**Reading a binder's interface on an alpha-glucosidase, one edit at a time**

The target is an alpha-glucosidase from Pseudomonadota, an enzyme of the family that trims glucose from the ends of sugar chains; the sequence here may be only one domain of it. The binder is a small helical protein of 66 residues.

Target sequence: MRILGMLKADAASEAGAPPSAELMQRWAEMAAFTPVMRTHEGNRPRENLQIDTDAIVLAHFARMTRIYCSLAPYVRTLSAEAASRGTPVQRPLFLHFEADPQSYAVQDQYLYGPDLLVAPVHAAGATQWSVYLPAGATWTHWWTGMSYSGGERVQVPAPLGSPPVFTRAQSPFTALFEATARL

Starting binder sequence: SESIIRFHIRVHALFAWFQAAVNGNPEQIDEFIRRLRRYLEHAPDPSPRELAEYMLREVERRRRRS

Structure prediction before any mutation:
């Protein structure tokens, strides 16, 4: 596939059939952990939001928006690093975990700065998710507080509302992440 | 669908790093080339492979001009 085809993926998603409520929710879960939160329905989220949309979907989106906004102090440090050093805000796993060869093989997870690992759910009907945690760090599952030593693949609960996200141990932003998890 | 979320994950992180690398110093460019070649060794799906191959050609072209 050419790079033009890859960039047109966003445009094709805007032109396709309406996404399911589940897809809209899973997309919002990913978008909460990106530097500019956009819905799957493109750049015009007000025009795409149905007034009679299920209250559960609206509450889920509102919560993802609160999470997104709550992360602003962390994201500001990432934006400053991008401006001064050129390090991207969203990072492939191998940017920080090159000594672990699995960091090059895992294709469906990313780092949001150095301290958050995000593994968006991308299969319909899933309520659990298999996540690879890179070796060389200790990881805390955002929603349960459970700790993992890294270098392993773990299964975590991932119902709608609890996207698989892990925090790096000893992050200077641990208190922020803990407060955000309670939203 | 599910494949669009997975595609977005791969495209955004890799492309953001590419943009940073092409504006970087020669050591950053060399490091990006080395790691991208290692990424290609892990036989990614056709879409991210094609993207990585394009990025490698473009970075090498820009490096020759700089």

The site on the target mixes greasy and polar ground. Leu23, Trp27 and Met30 offer one hydrophobic patch, and Phe94, Leu95 and Tyr104 another, with the negative charge of Glu98 beside it. Loops carrying Gln90, Arg91, Pro92, Asp108, Pro120 and His122 fill in the rest. The binder's first helix spans much of this surface, and its second lies against Phe94, Glu98 and Tyr104. All structures and binding outcomes here are computed estimates; none has been measured. Each variant alters the best design so far, and its edits are kept only if the result is predicted to bind better.

Is serine in place of Glu2 likely to make the binder stickier toward the target? No, the prediction is about the same, so Glu2 stays. In the loop before the first helix, Glu2 lies against the target's His122, Ala123 and Ala124 and hydrogen-bonds to the backbone of Ala124. Ser2 keeps only His122. The lost contacts seem to matter little, perhaps because they sit at the edge of the interface.

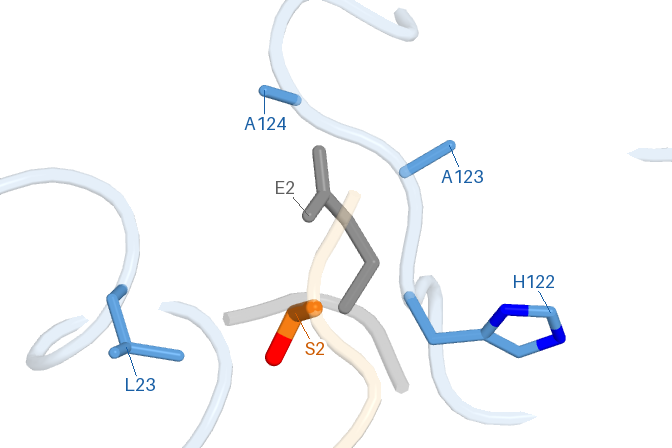
Serine in place of the binder's Glu2, with the old side chain in gray, the new one in orange, and the target's Leu23, His122, Ala123 and Ala124 in blue. Dashes in these pictures mark polar contacts in a single prediction; a bond that most other predictions lack is treated as absent in the text.

In which direction does tyrosine in place of Ile9 push binding? Downward, by prediction, and the edit is dropped. Ile9, in the first helix, rests on the target's Asp108, Gln109 and Pro120. Tyr9 still meets Asp108 and Pro120, and adds Met30 and Tyr110 while losing Gln109. More neighbors do not mean a better fit: the likely problem is the size of the new ring in a place that suits a smaller side chain.

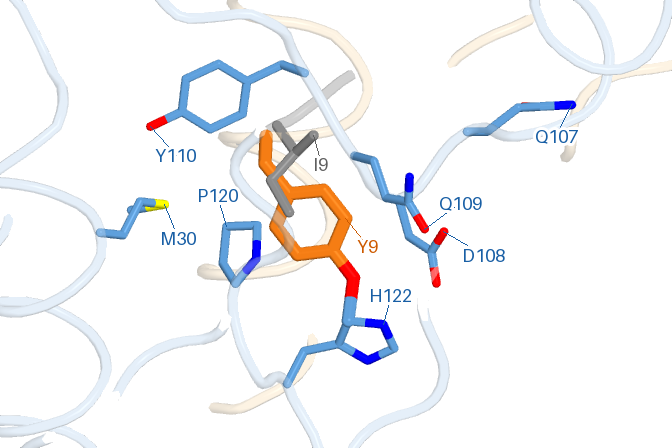
Tyrosine in place of the binder's Ile9, beside the target's Met30, Gln107, Asp108, Gln109, Tyr110, Pro120 and His122.

Is the variant with isoleucine in place of Phe15 and phenylalanine in place of Tyr39 worse at binding than the best design so far? No, it is predicted to be better, and both edits are carried forward. Phe15, in the first helix, has no steady contact with the target, and Ile15 makes only a marginal one with Ile3. In the second helix, Phe39 keeps Tyr39's packing against the target's Phe94, Tyr104 and Gln107 but gives up a hydrogen bond to Gln107. That bond may be dispensable where the surroundings are largely aromatic, though the two edits cannot be credited separately.

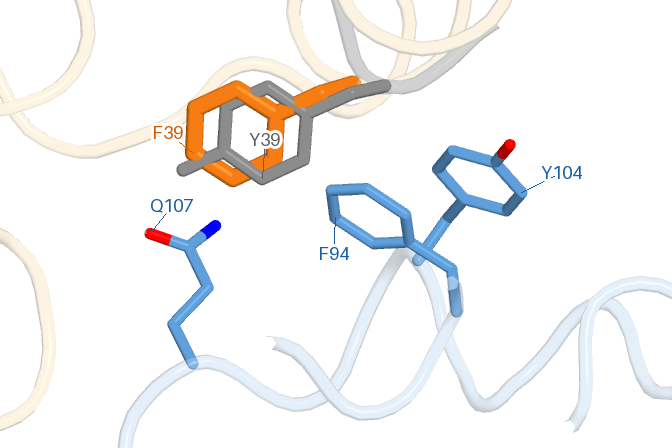
Phenylalanine in place of the binder's Tyr39, beside the target's Phe94, Tyr104 and Gln107.

How do arginine in place of Ile9 and tryptophan in place of His42 alter the interaction between binder and target? Together they are predicted to diminish it greatly, and neither is kept. Ile9 had rested on the target's Asp108, Gln109 and Pro120, and His42, in the second helix, on Tyr104 and Ala105. The model no longer places the binder reliably, so there are no new contacts to read. Arginine could in principle attract Asp108, but a charge also has to give up water to sit among less polar neighbors. Which edit does the harm is unresolved.

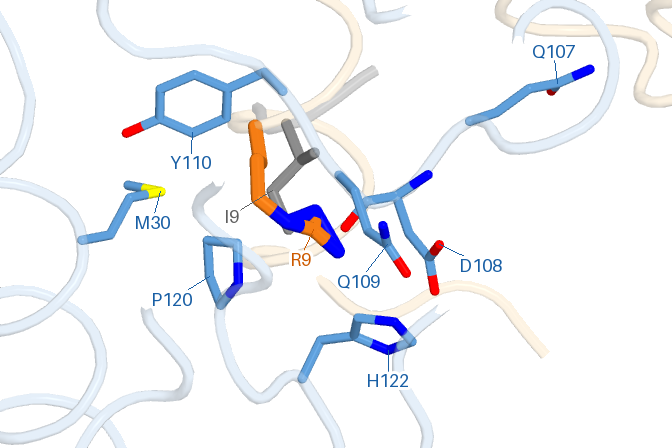
Arginine in place of the binder's Ile9, beside the target's Met30, Gln107, Asp108, Gln109, Tyr110, Pro120 and His122.

Where does the variant with alanine in place of His8 and leucine in place of Arg35 land relative to the best design so far? Roughly on par, by prediction, so the best design is unchanged. Ala8, in the first helix, still touches the target's Trp27 and Met30, as His8 did. In the second helix, Arg35 forms a salt bridge with Glu98, hydrogen-bonds to the backbone of Phe94 and Leu95, and packs against the side chains around them. Leu35 keeps only Phe94 and Glu98. Greasy contact with Phe94 may make up for some of the lost polar bonds.

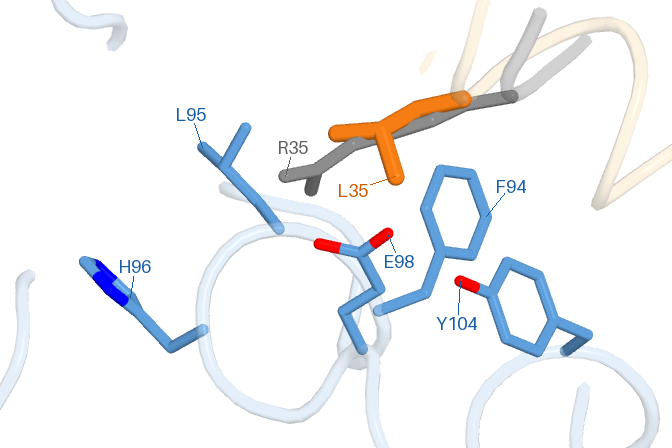
Leucine in place of the binder's Arg35, beside the target's Phe94, Leu95, His96, Glu98 and Tyr104.

Is the binder likely to become stickier with alanine in place of Arg6 and valine in place of Arg35? No, it is predicted to be far less sticky, and both edits are dropped. Arg6 had packed against the target's His122, while Arg35 had its salt bridge with Glu98 and its contacts around Phe94. No trustworthy arrangement of the new complex emerges, so the contacts cannot explain the fall. Leucine at position 35 was tolerated in another pair, which makes loss of the arginine alone an unconvincing explanation.

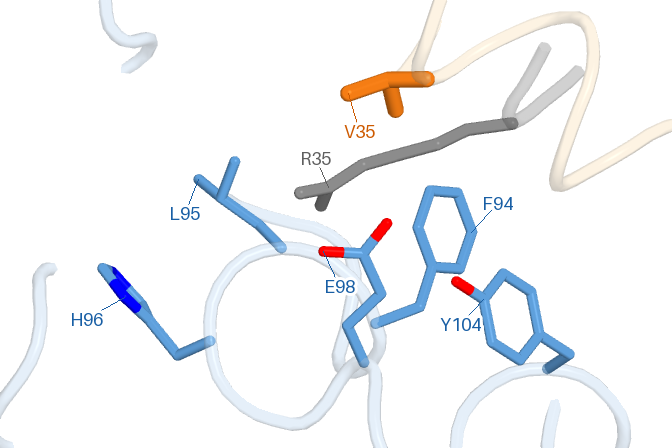
Valine in place of the binder's Arg35, beside the target's Phe94, Leu95, His96, Glu98 and Tyr104.

In which direction does lysine in place of Pro48 push binding? Downward, according to the prediction, and proline stays. Position 48, in the third helix, only grazes the target's Gln107 before and after the edit. Elsewhere, Arg35 loses its packing on Glu98 and Tyr104, while Ile9 gains His122. These shifts do not clearly account for the result; an effect on the binder's own shape is possible but not shown.

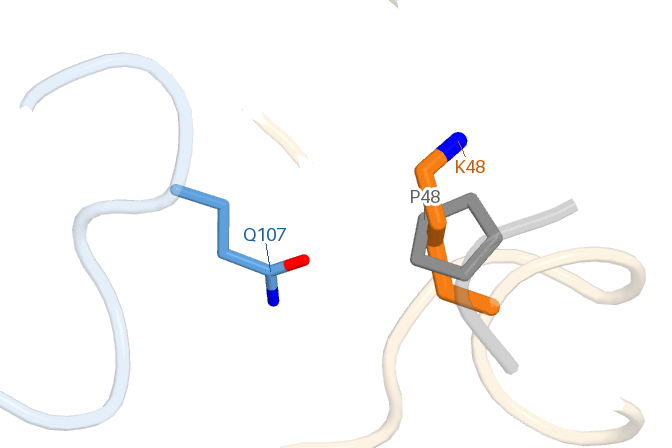
Lysine in place of the binder's Pro48, beside the target's Gln107.

Is the variant with threonine in place of Ala13 worse at binding than the best design so far? No, it is predicted to be better, and it becomes the new best. Ala13, in the first helix, packs against the target's Arg91 and Pro92. Thr13 keeps both and adds a hydrogen bond to Gln90. A small side chain with a polar group plausibly suits this mixed loop. Nearby, Ser3 gains a hydrogen bond to the backbone of His122, while Glu2 loses contact with His122 and Ala123, and Trp17 with Leu95.

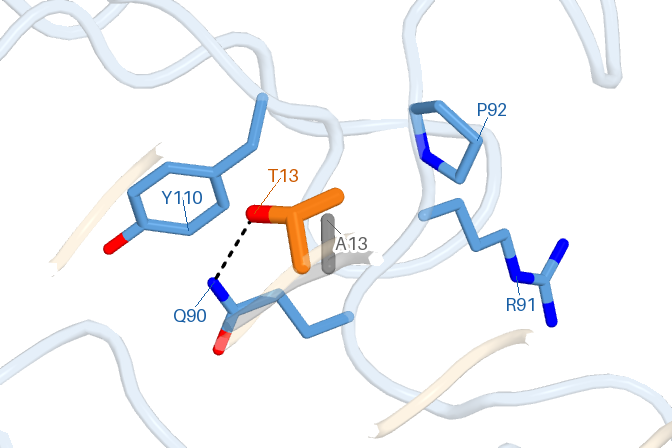
Threonine in place of the binder's Ala13, beside the target's Gln90, Arg91, Pro92 and Tyr110.

How do leucine in place of Arg10 and arginine in place of Trp17 alter the interaction between binder and target? It is predicted to be severely weakened, so both original residues remain. In the first helix, Arg10 had packed against the target's Gln107, and Trp17 against Pro88, Pro92 and Phe94. The new complex is not modelled with confidence. Replacing an aromatic ring with a charge among prolines and a phenylalanine is a plausible cause, but the leucine edit came with it and cannot be cleared.

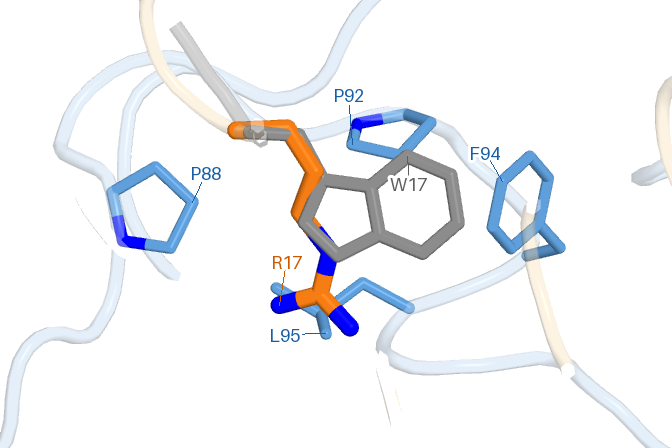
Arginine in place of the binder's Trp17, beside the target's Pro88, Pro92, Phe94 and Leu95.

Where does the variant with isoleucine in place of Phe7 land relative to the best design so far? About level with it, by prediction, and Phe7 is retained. Phe7, in the first helix, packs against the target's Asp10; Ile7 has no lasting contact. A ring beside a charged residue probably contributes little here, so losing it costs little.

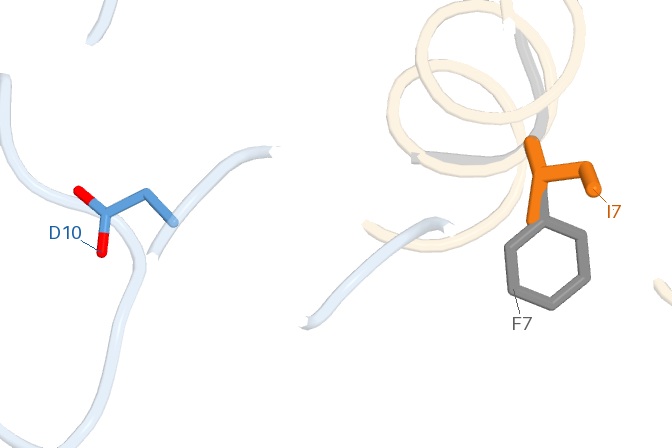
Isoleucine in place of the binder's Phe7, beside the target's Asp10.

Are phenylalanine in place of Thr13 and leucine in place of Arg38 likely to make the binder stickier? No, the pair is predicted to make it much less sticky, and the best design stands. Phe13 holds on to the target's Pro92 but loses Arg91 and the hydrogen bond to Gln90. In the second helix, Leu38 still packs against Tyr104 but cannot form Arg38's salt bridge with Glu98. Both losses of polar pairing may contribute, and the variant does not show which weighs more.

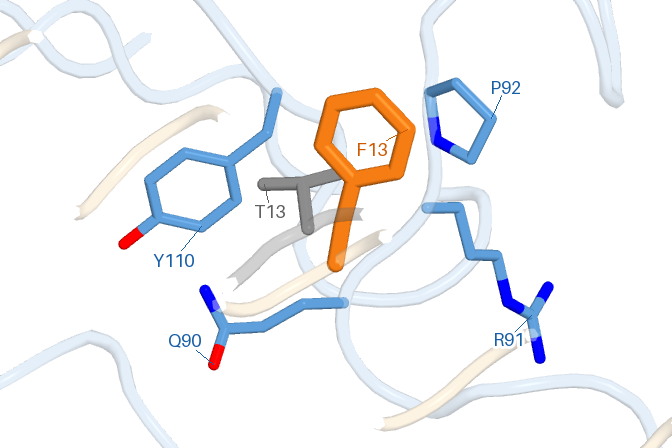
Phenylalanine in place of the binder's Thr13, beside the target's Gln90, Arg91, Pro92 and Tyr110.

In which direction do tyrosine in place of Ile4 and glutamine in place of Arg34 push binding? Downward, by prediction, so neither is adopted. Ile4, at the start of the first helix, packs against the target's Glu14, Leu23 and Trp27. Tyr4 keeps Trp27, gives up Glu14 and Leu23, and picks up Ala11, Ala15 and His40, with a hydrogen bond to the backbone of Ala11. In the second helix, Gln34 merely brushes Glu98, where Arg34 made a salt bridge. Losing that charge pairing may hurt, but the tyrosine could share the blame.

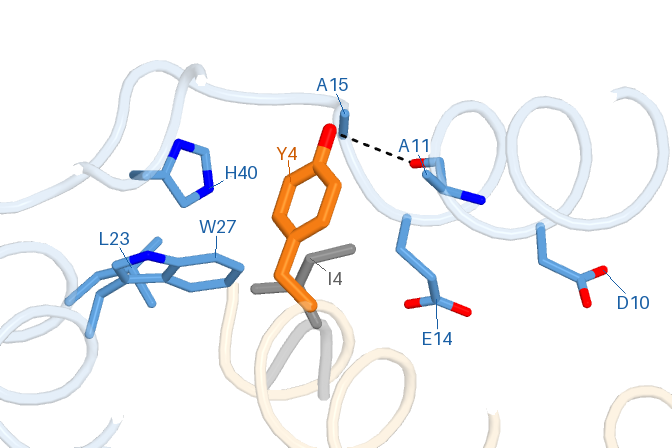
Tyrosine in place of the binder's Ile4, beside the target's Asp10, Ala11, Glu14, Ala15, Leu23, Trp27 and His40.

Is the variant with serine in place of Arg35 worse at binding than the best design so far? No, it is predicted to be roughly equivalent, which is not enough to replace the arginine. Arg35 packs against the target's Phe94, Leu95 and Tyr104 and pairs with Glu98; Ser35 only grazes Phe94 and Glu98. Arg34 also loses its salt bridge, while Arg38 gains a hydrogen bond to Tyr104. The small predicted effect suggests that the binder does not depend on Arg35.

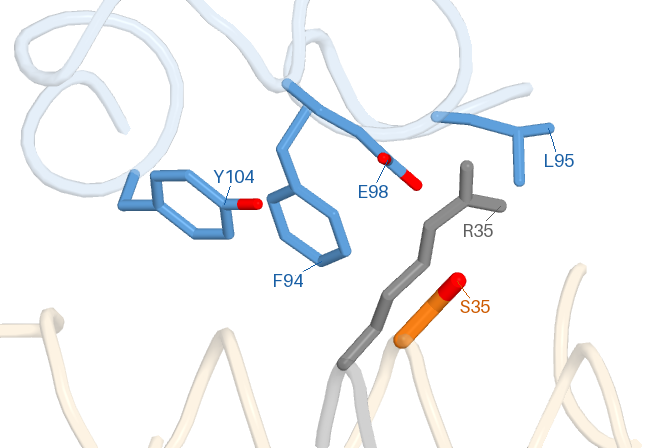
Serine in place of the binder's Arg35, beside the target's Phe94, Leu95, Glu98 and Tyr104.

How does glycine in place of Gln28 alter the interaction between binder and target? It leaves it about unchanged, by prediction, and Gln28 stays. In the second helix, Gln28 hydrogen-bonds to the backbone of the target's Arg85. Glycine has no side chain to do so and makes no steady contact. That single bond appears to add little, perhaps because water can satisfy the same groups.

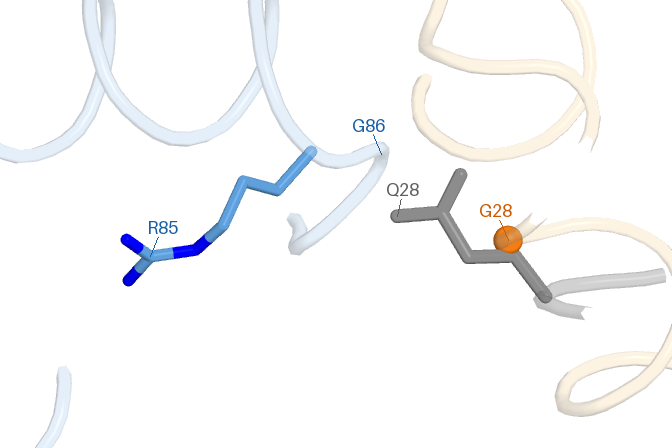
Glycine in place of the binder's Gln28, beside the target's Arg85 and Gly86.

Where does the variant with tyrosine in place of Ile15 and leucine in place of Phe18 land relative to the best design so far? Below it, by prediction, and both edits are discarded. In the first helix, Ile15 packs against the target's Leu7 and Phe18 against Ile3; the replacements hold neither contact steadily. Val11 reaches Leu7 and Leu51 reaches Ile3 instead, without rescuing the prediction. Lost hydrophobic contact is a reasonable explanation, but the two positions are not separated.

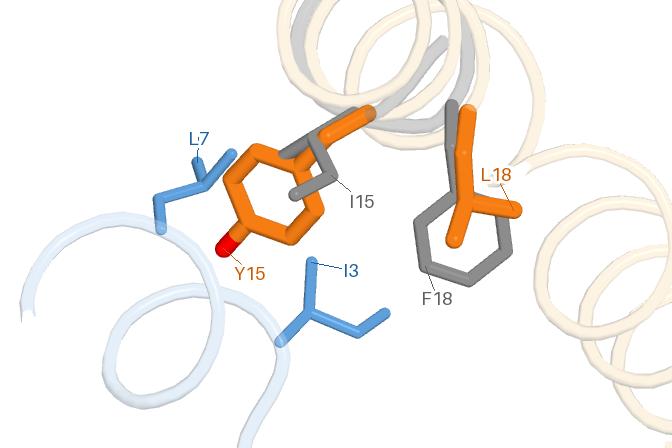
Tyrosine in place of the binder's Ile15 and leucine in place of its Phe18, beside the target's Ile3 and Leu7.

Is the binder likely to become stickier with lysine in place of Ile9 and histidine in place of Tyr54? No, it is predicted to be far less sticky, and both edits are rejected. Ile9 packs against the target's Asp108 and Pro120, while Tyr54, in the third helix, packs against Arg2 and Ile3. The altered complex has no dependable modelled arrangement. As with arginine at position 9, a possible attraction to Asp108 does not save the variant, though the histidine may also be at fault.

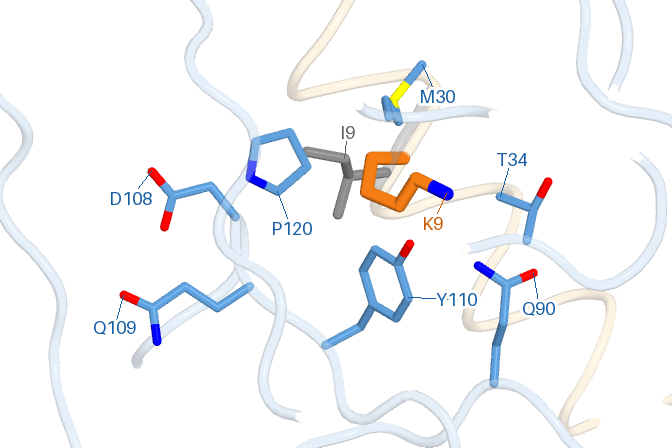
Lysine in place of the binder's Ile9, beside the target's Met30, Thr34, Gln90, Asp108, Gln109, Tyr110 and Pro120.

In which direction do proline in place of Ile4 and tyrosine in place of Trp17 push binding? Upward, by prediction, and both edits enter the new best design. Pro4 keeps the target's Leu23 but loses Glu14 and Trp27. Tyr17 retains Pro88, Pro92 and Phe94 and adds Leu95. Ile9 also gains Tyr110, and Arg38 trades its salt bridge with Glu98 for a hydrogen bond to that residue's backbone. An aromatic ring still suits the patch under position 17, but the gain belongs to the pair.

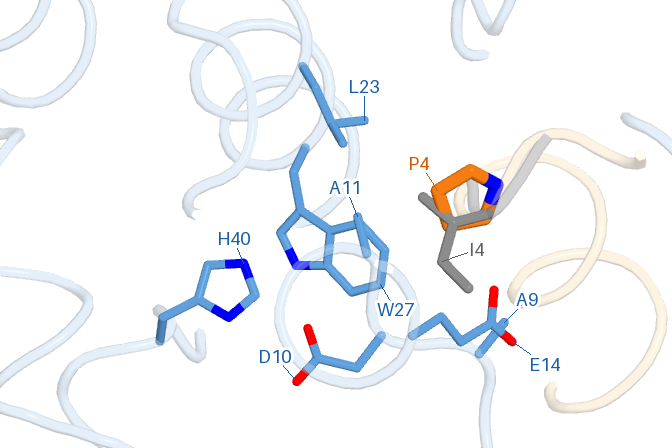
Proline in place of the binder's Ile4, beside the target's Ala9, Asp10, Ala11, Glu14, Leu23, Trp27 and His40.

That last variant is the best design overall. It carries Pro4, Thr13, Ile15, Tyr17 and Phe39, and is predicted to bind far better than the starting design.

Final binder sequence: SESPIRFHIRVHTLIAYFQAAVNGNPEQIDEFIRRLRRFLEHAPDPSPRELAEYMLREVERRRRRS

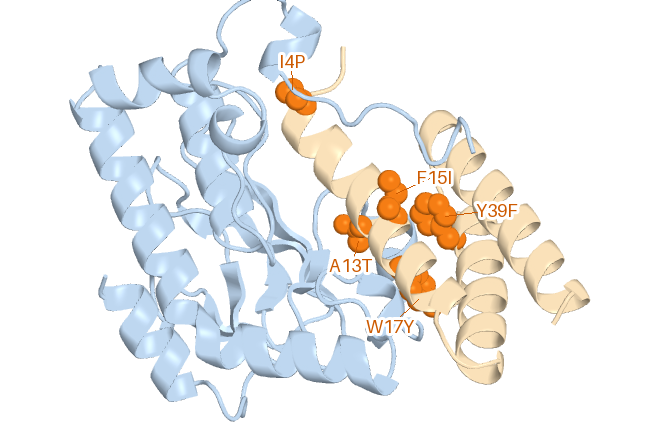
The whole final complex, with the target in pale blue, the binder in pale orange, and the side chains that differ from the start shown as orange spheres.

What does this target want from a binder? The predictions favor a first helix that is mostly greasy where it meets the target, with polar groups placed selectively. Position 9 calls for a compact hydrophobic side chain against Asp108, Tyr110 and Pro120: tyrosine alone lowers the prediction, and arginine and lysine appear only in pairs that fall much further. Position 13 favors small, polar threonine, which reaches Gln90 while keeping Arg91 and Pro92. Position 17 favors an aromatic ring against Pro88, Pro92, Phe94 and Leu95, and a charge there is best avoided, although both edits tried there came with partners. Proline at position 4 and isoleucine at position 15 belong to successful pairs, so their separate value is unknown.

On the second helix, position 39 favors an aromatic side chain against Phe94 and Tyr104, and phenylalanine does well there, again as part of a pair. Positively charged residues at 34 and 38 suit Glu98, and the variants that remove them do worse, though never in isolation. Arg35 looks replaceable, since serine alone is about as good. Glu2, Phe7 and Gln28 also tolerate the single changes tried, which makes them sensible places to adjust other properties. Pro48 is better left alone, even though its contacts do not say why. The broader lesson is to judge a contact by how well it suits its surroundings, since adding contacts does not guarantee a better prediction.